# Changing a minibinder for a surface-adhesin protein E-like domain

The target was a surface-adhesin protein E-like domain-containing protein from Nitrosomonadales, and the starting design was an 82-residue minibinder. All structures and binding effects here came from computation, not experiment.

Target: MWKSILIALLAMVSTSAIGGWTKVDKNSSDGITRYVDITTIQKSDNKAKMVSLIDYKTAREAIEDKFLSIKVVQEYDCNEVKKRILTFNTYSGNMGKGVVLYTNTTPSKWEILSSPRNIGLILWEIACGN

Starting design: DFPFRIEAAGDPDVRAVIDDNGEPIFTIIFDANLPAGDDDDDTDVEIIRQLYNSLSLLMDVSDDSDELRDAFEYLRSLLDAQ

The predicted pose of the binder on its target:
Amino acid sequence: MWKSILIALLAMVSTSAIGGWTKVDKNSSDGITRYVDITTIQKSDNKAKMVSLIDYKTAREAIEDKFLSIKVVQEYDCNEVKKRILTFNTYSGNMGKGVVLYTNTTPSKWEILSSPRNIGLILWEIACGN
Amino acid sequence: DFPFRIEAAGDPDVRAVIDDNGEPIFTIIFDANLPAGDDDDDTDVEIIRQLYNSLSLLMDVSDDSDELRDAFEYLRSLLDAQ
């Protein structure tokens, strides 16, 4: 009985660690690493939503609070190759952990993704390609 | 010089940076009870400061936006003129 519970707990932890975040930023020498959660992709009509995460090695300061990560809900237009930010939250800890320090719920203006060097185009391909 | 302006966006507590087409680039809910220091005795300066700080966060989550960068420089120029 107890051995089965322990095994189930370990399997749950392993699944969470594997199924959470996919790294999409190969150049993290600036102490900033970007991730996406492909399990959050929601397609409707010609649009896709996806959650991404920006994680900082060194705390950043905004509005007199220090934060270590940001979760971003982005929306992509799969026909016109553009994106906007729907919401984002800053977190006191890394990887979306800790307390929410700031919340933005006002959607941004649509931005056309025209540069092949833009990570936004890579994220668009991930969100829209599935 | 900048193709931006600051407007109340319908709600008296909401402020927005507006482009030259009348489109809001981003908005905030202005907090009149959250001065960023003790030397702010002008409501207009505090509005600019809160827009500036919020835009800095938005730029962290945005990918290569020339318009956001230009709006950031606009707000900085307004703060520097103080």
């Amino acid at each position: 009985m107890w051995k089965s519970i322990l095994i189930a707990l370990l399997a749950m932890v392993s699944t969470s660690a594997i199924g959470g975040w996919t790294k999409v930023d190969k150049n993290s020498s600036d102490g900033i690493t970007r991730y996406v959660d492909i399990t959050t992709i929601q397609k409707s009509d010609n649009k896709a939503k996806m959650v991404s995460l920006i994680d900082y090695k060194t705390a950043r300061e905004a509005i007199e609070d220090k934060f270590l990560s940001i979760k971003v809900v982005q929306e992509y237009d799969c026909n016109e190759v553009k994106k906007r930010i729907l919401t984002f939250n800053t977190y006191s800890g890394n990887m979306g952990k800790g307390v929410v320090l700031y919340t933005n719920t006002t959607p941004s203006k649509w931005e056309i993704l025209s540069s092949p060097r833009n990570i936004g185009l890579i994220l668009w391909e991930i969100a829209c390609g599935n | 010089d900048f193709p931006f302006r600051i407007e109340a966006a319908g709600d008296p507590d909401v402020r927005a940076v507006i482009d030259d087409n009348g489109e809001p680039i981003f908005t905030i809910i202005f907090d009149a009870n959250l001065p960023a220091g003790d030397d702010d005795d002008d409501t207009d300066v505090e509005i600019i400061r809160q827009l500036y700080n919020s835009l800095s966060l938005l730029m962290d989550v945005s990918d290569d936006s020339d318009e956001l960068r230009d709006a950031f420089e606009y707000l900085r120029s307004l703060l520097d003129a103080q």

The binder's first helix lay across the target's sheet and a neighboring loop, with Leu57, Leu58 and Val61 meeting a largely hydrophobic patch around target Phe88. Its third strand touched target Thr106, while its Asp19 and Glu67 formed salt bridges with target Lys109. Each step altered the parent sequence, the best design up to that point.

## Step 1: Leu57Asn and Asp63Glu

Binder Leu57 had packed against target Ala62, Ile63, Phe67, Phe88 and Tyr102, and binder Asp63 against target Lys83 and Asn118. The variant ranked worse and could not be placed reliably. A polar amide probably suited that hydrophobic patch poorly, though the glutamate may have contributed.

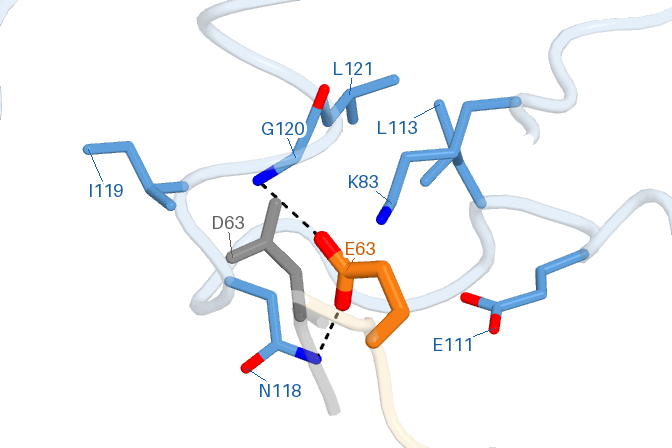
Asp63Glu near target Lys83 and Asn118, with the old side chain gray, the new one orange and target residues blue. Throughout, dashed lines are the polar contacts of just the one model drawn; the text follows the consensus of the predictions, so the two can differ.

## Step 2: Val61Ile and Ser62Asp

Binder Val61 had nestled among target Ile54, Ile70, Val72, Ile85 and Phe88, while binder Ser62 grazed target Lys83 and Ile85. The modelled interface improved greatly, and this became the parent sequence. Ile61 occupied much the same pocket, perhaps filling it better. Asp62 formed a salt bridge with target Lys83, despite lying near the negative target Glu111. The two contributions were not separated.

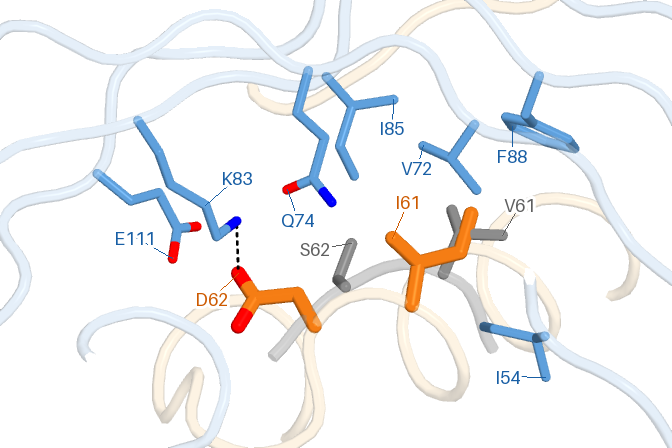
Val61Ile and Ser62Asp with target Val72, Lys83, Ile85, Phe88 and Glu111.

## Step 3: Asp19Asn and Ile28Thr

Binder Asp19 had paired with target Lys109, and binder Ile28 had brushed target Tyr102 and Asn104. These changes were predicted to diminish binding sharply. Thr28 gained a hydrogen bond to target Tyr102, but neutral Asn19 could not keep the salt bridge. Binder Ile25 and Thr27 also lost hydrogen bonds to target Lys109 and Thr106, suggesting a loosened strand.

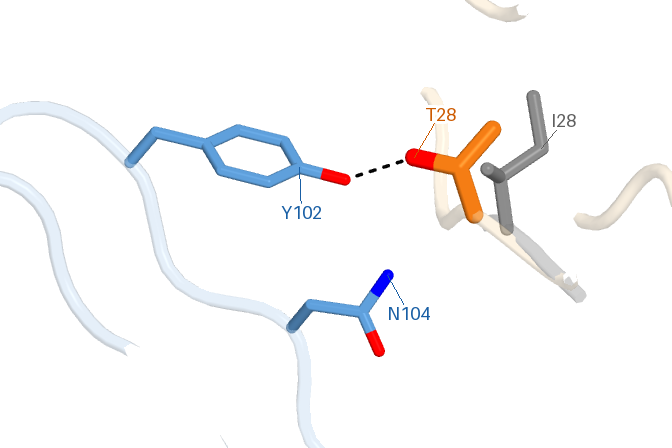
Ile28Thr beside target Tyr102 and Asn104.

## Step 4: Leu58Phe and Asp62Asn

Binder Leu58 had rested on target Phe88, and binder Asp62 had paired with target Lys83. The result ranked far worse, with no dependable binding arrangement. Asparagine removed a charge, but the likelier problem was an aromatic ring crowding the hydrophobic patch.

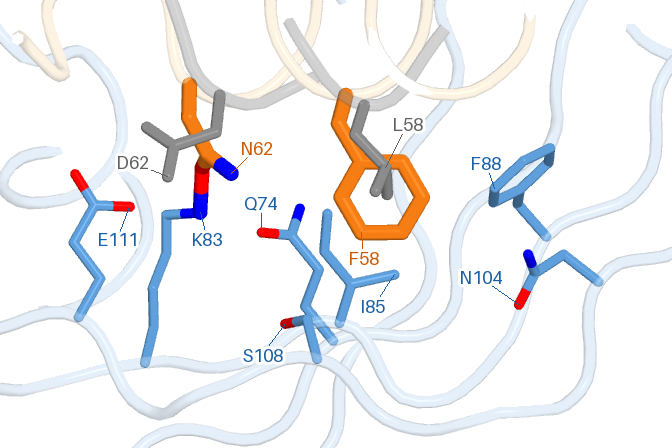
Leu58Phe and Asp62Asn near target Lys83, Ile85 and Phe88.

## Step 5: Ala8Ser and Asp19Asn

Binder Ala8 had made no lasting target contact, whereas binder Asp19 held its salt bridge to target Lys109. A weaker binder was expected. Ser8 stayed out of contact, and the salt bridge and the same strand hydrogen bonds disappeared as in step 3. This repetition suggested that Asp19 helped hold the strand against the target.

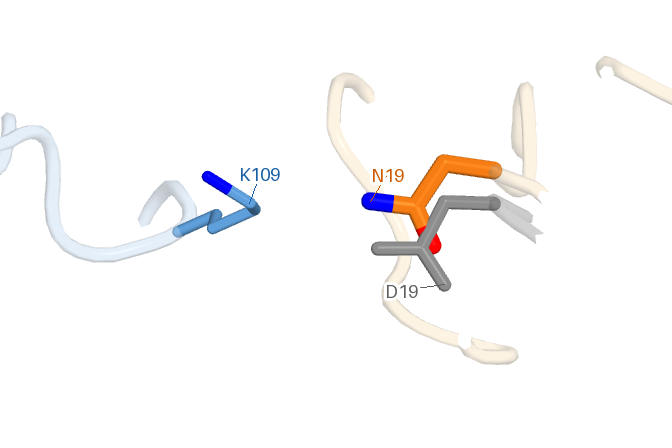
Asp19Asn beside target Lys109.

## Step 6: Glu23Leu and Asn53Thr

Binder Glu23 had leaned on target Lys109, and binder Asn53 on target Ile63. The modelled interface deteriorated markedly. Thr53 kept its predecessor's contact and added target Ala62, while Leu23 lost touch with the target. Removing an acid beside the lysine was a plausible cause.

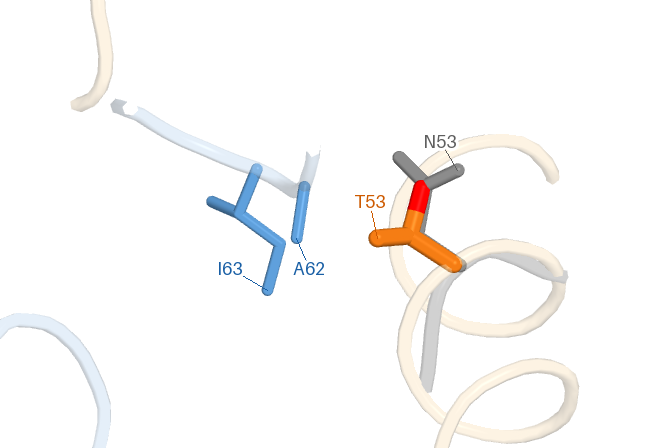
Asn53Thr against target Ala62 and Ile63.

## Step 7: Ile25Val

The backbone of binder Ile25 had hydrogen-bonded to that of target Lys109. Shortening this side chain was predicted to be very damaging, and the complex became uncertain. Valine can make the same backbone bond, so the contacts did not explain the loss.

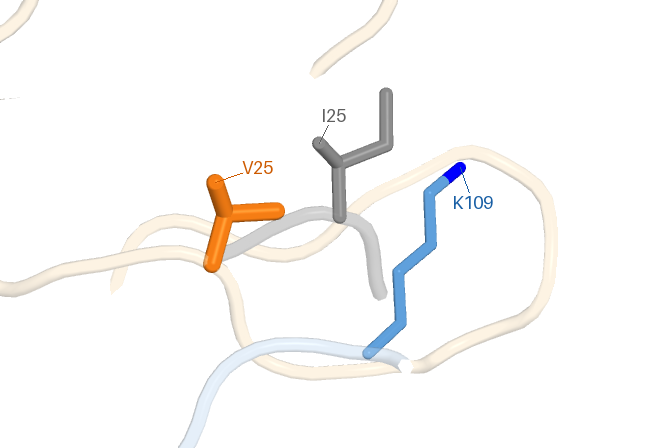
Ile25Val near target Lys109.

## Step 8: Pro24Ser and Ile28Phe

Binder Pro24 had only skimmed target Lys109, as binder Ile28 had target Tyr102 and Asn104. The pair ranked much worse and yielded no trustworthy placement. With so little direct contact, either residue may have mattered mainly for shaping the binder's third strand.

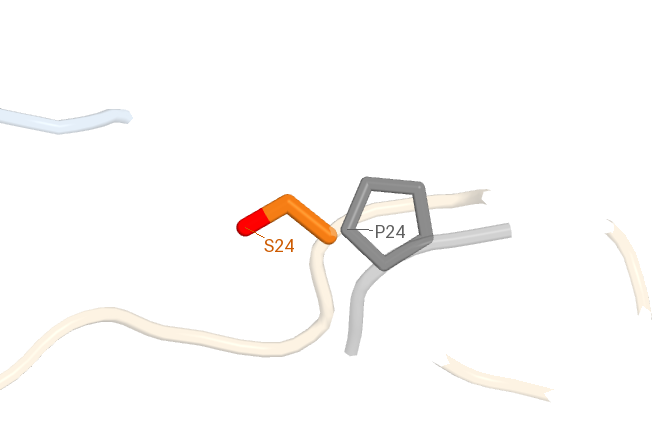
Pro24Ser, with no target residue near enough to draw.

## Step 9: Glu23Tyr and Pro35His

Binder Glu23 had touched target Lys109, and binder Pro35 had touched target Glu64. Predicted binding fell steeply, leaving the binder's position unresolved. The acid at position 23 had again been removed, although losing a loop proline could also have been responsible.

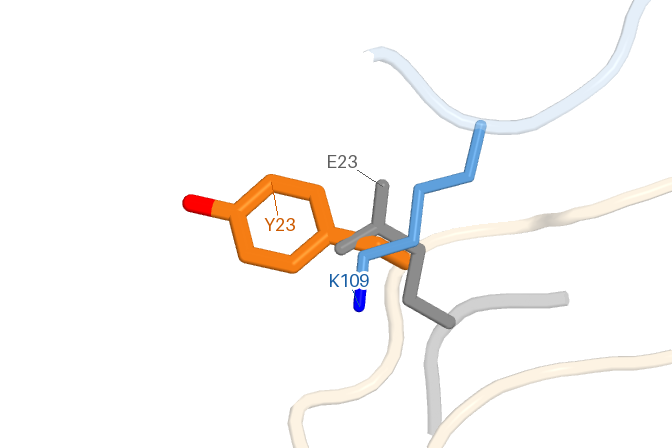
Glu23Tyr near target Lys109, with the variant laid onto the earlier design's pose.

## Step 10: Thr27Ala

Binder Thr27 had packed against and hydrogen-bonded to target Thr106, with its backbone bonded to target Asn104. The change was predicted to be advantageous and was carried forward. The backbone of Ala27 bonded to both target residues, and binder Ser54 gained a hydrogen bond to target Asn104. A smaller side chain probably let the strand settle closer.

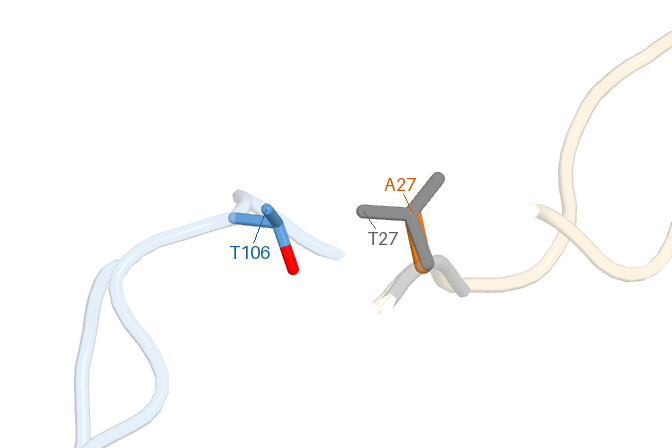
Thr27Ala against target Thr106.

## Step 11: Gln50Glu and Ser54Ala

Binder Gln50 had lacked a stable partner, while binder Ser54 hydrogen-bonded to target Tyr102 and Asn104. This variant was expected to be a far weaker binder. Glu50 bonded to the backbone of target Ile63 and Glu64, and Ala54 touched target Ile63. The binder shifted, losing contacts with target Thr106 and Lys109. Either the missing hydroxyl or the new pull on the target loop could have displaced it.

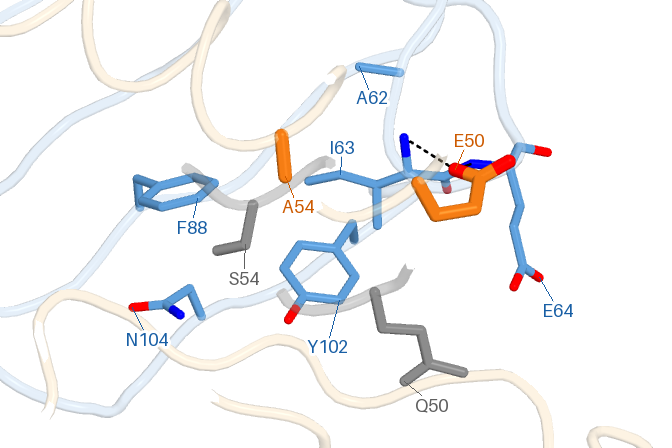
Gln50Glu and Ser54Ala with target Ile63, Glu64, Tyr102 and Asn104.

## Step 12: Ala36Ile and Asp63Glu

Binder Ala36 had no regular target contact, and binder Asp63 now lay against target Arg34. The design ranked considerably worse. Ile36 found no partner, and Glu63 only grazed target Arg34 and Asn118. The longer acid may have fitted poorly, though an effect of Ile36 on the fold remained possible.

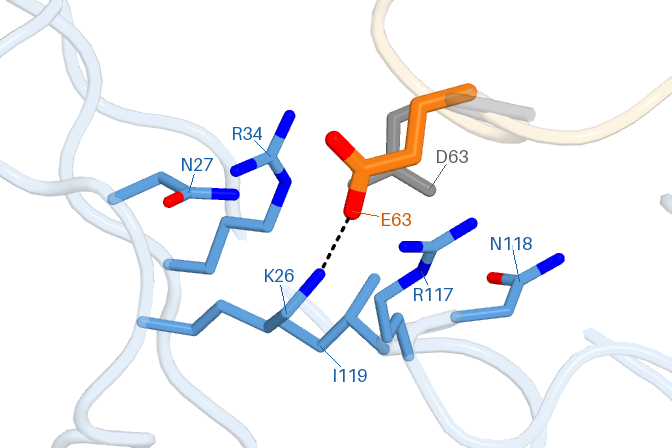
Asp63Glu near target Arg34 and Asn118.

## Step 13: Leu58Met and Glu67Asp

Binder Leu58 had packed on target Ile85 and Phe88, and binder Glu67 had paired with target Lys109. Though conservative, the changes were predicted to diminish binding substantially. Both new residues kept those contacts, while binder Ser54 lost its bond to target Asn104. The contacts hardly accounted for so large an effect.

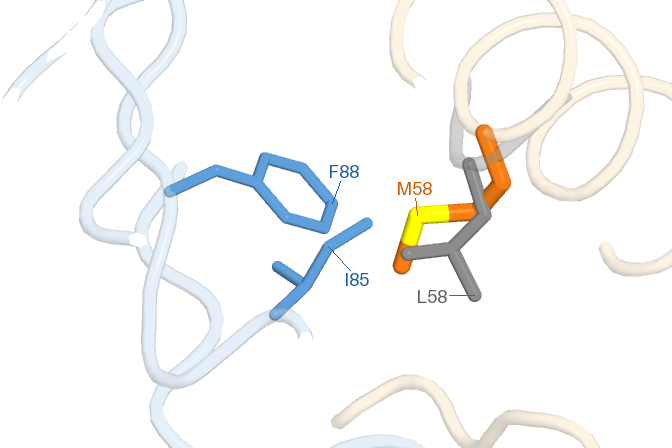
Leu58Met against target Ile85 and Phe88.

## Step 14: Pro24Leu

Binder Pro24 had made only glancing contact with target Lys109. With leucine there, the modelled interface deteriorated severely and no convincing complex emerged. Taken with step 8, this suggested that proline's rigid ring set up the loop leading into the third strand.

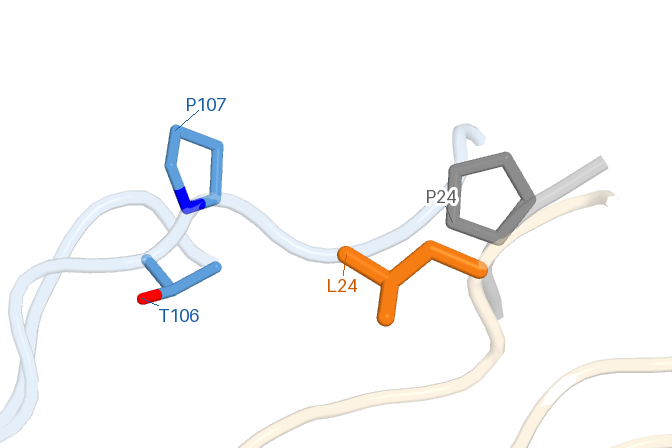
Pro24Leu near target Thr106 and Pro107.

## Step 15: Ala27Leu and Asp63Glu

Binder Ala27 had sat against target Thr106, its backbone bonded to that residue and target Asn104. Binder Asp63 had touched target Arg34. The combination ranked far worse, without a reliable pose. Leucine probably crowded the site where alanine had outperformed threonine, but Asp63Glu had also accompanied earlier losses.

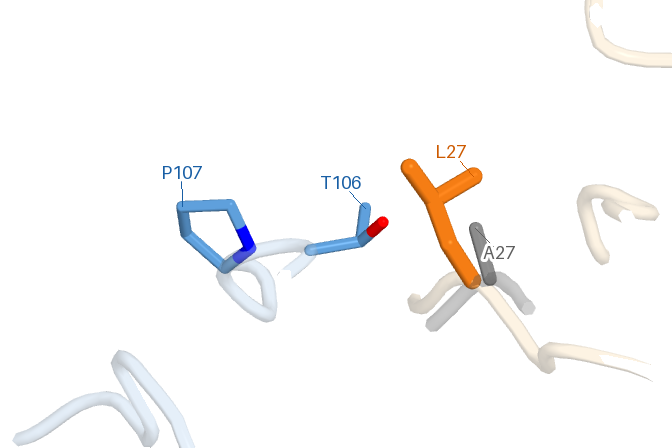
Ala27Leu near target Thr106 and Pro107.

## Step 16: Asn53Arg and Asp60Phe

Binder Asn53 had touched target Ile63. Binder Asp60 had formed a salt bridge with target Arg60 and hydrogen bonds with target Tyr56 and Arg34. Together the changes were predicted to boost binding, giving a new parent sequence. Arg53 formed salt bridges with target Glu64 and Asp65, while Phe60 packed on target Arg60, Ala62 and Phe67. Charge pairing, added hydrophobic contact or both apparently outweighed the lost polar bonds.

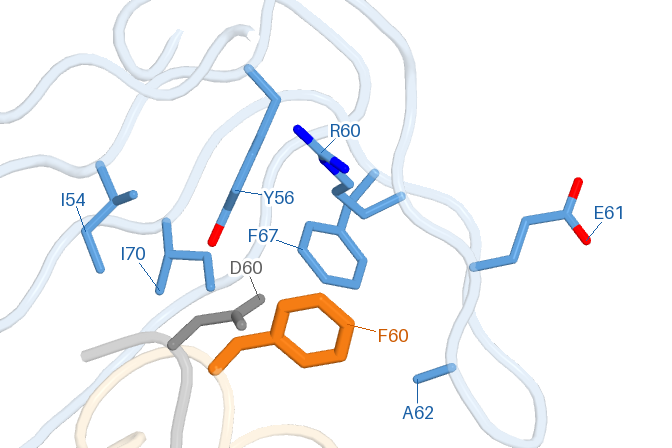
Asp60Phe among target Tyr56, Arg60, Ala62 and Phe67.

## Step 17: Ile29Arg and Asp62Ala

Binder Ile29 had packed on target Thr106, and binder Asp62 had paired with target Lys83 near target Glu111. The changes were predicted to be tolerated, ranking about level with the parent sequence, which was retained. Arg29 and Ala62 made only faint contacts, while binder Asp63 gained a backbone hydrogen bond to target Glu111. The salt bridge thus seemed dispensable, perhaps because nearby repulsion had offset it.

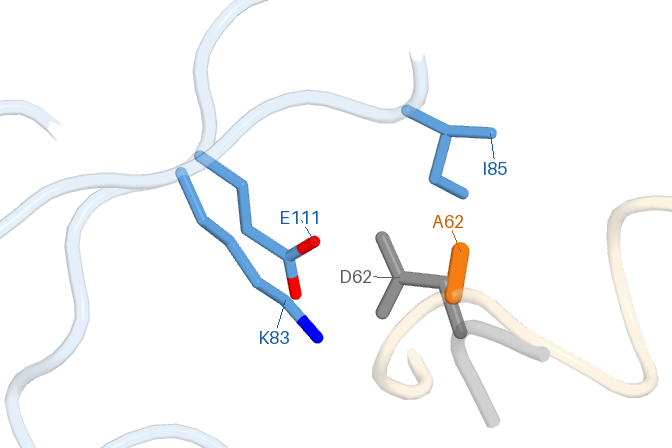
Asp62Ala near target Lys83, Ile85 and Glu111.

## The final design

The best design came from step 16 and carried Thr27Ala, Asn53Arg, Asp60Phe, Val61Ile and Ser62Asp. It ranked far better than the start, with a confidently predicted interface.

Final sequence: DFPFRIEAAGDPDVRAVIDDNGEPIFAIIFDANLPAGDDDDDTDVEIIRQLYRSLSLLMFIDDDSDELRDAFEYLRSLLDAQ

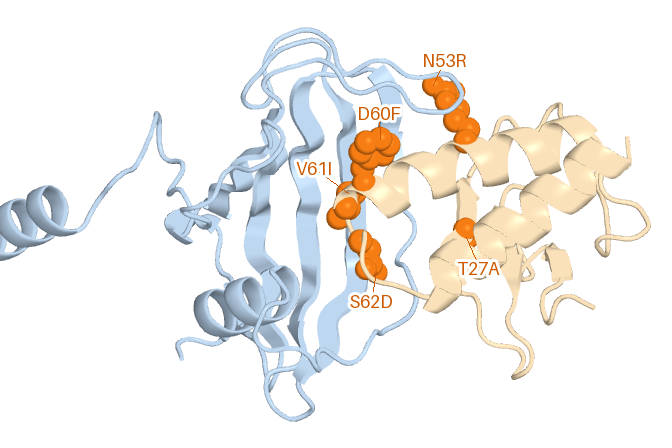
The final complex, with the target pale blue, the binder pale orange and side chains differing from the start as orange spheres.

## What the target wanted

The predictions favored a hydrophobic helix face, with binder Leu57, Leu58, Phe60 and Ile61 covering the patch around target Phe67, Val72, Ile85 and Phe88. Beside it, they favored a long positive side chain at binder position 53 for target Glu64 and Asp65, and a hydroxyl at binder position 54 for target Tyr102 and Asn104. Most of these preferences rested on paired changes.

Single changes gave firmer evidence along the binder's third strand, favoring rigid Pro24, isoleucine at 25 and small Ala27, with the last two bonding to the target through their backbones. Acids at binder positions 19, 23 and 67 surrounded target Lys109, and binder Asp63 faced target Arg34.

The predictions argued against neutralizing binder positions 19 or 23, making 57 polar, or replacing Pro24, Ile28 or Leu58. They also disfavored bulk at binder position 27 and a longer acid at 63, whereas positions 29 and 62 appeared more forgiving.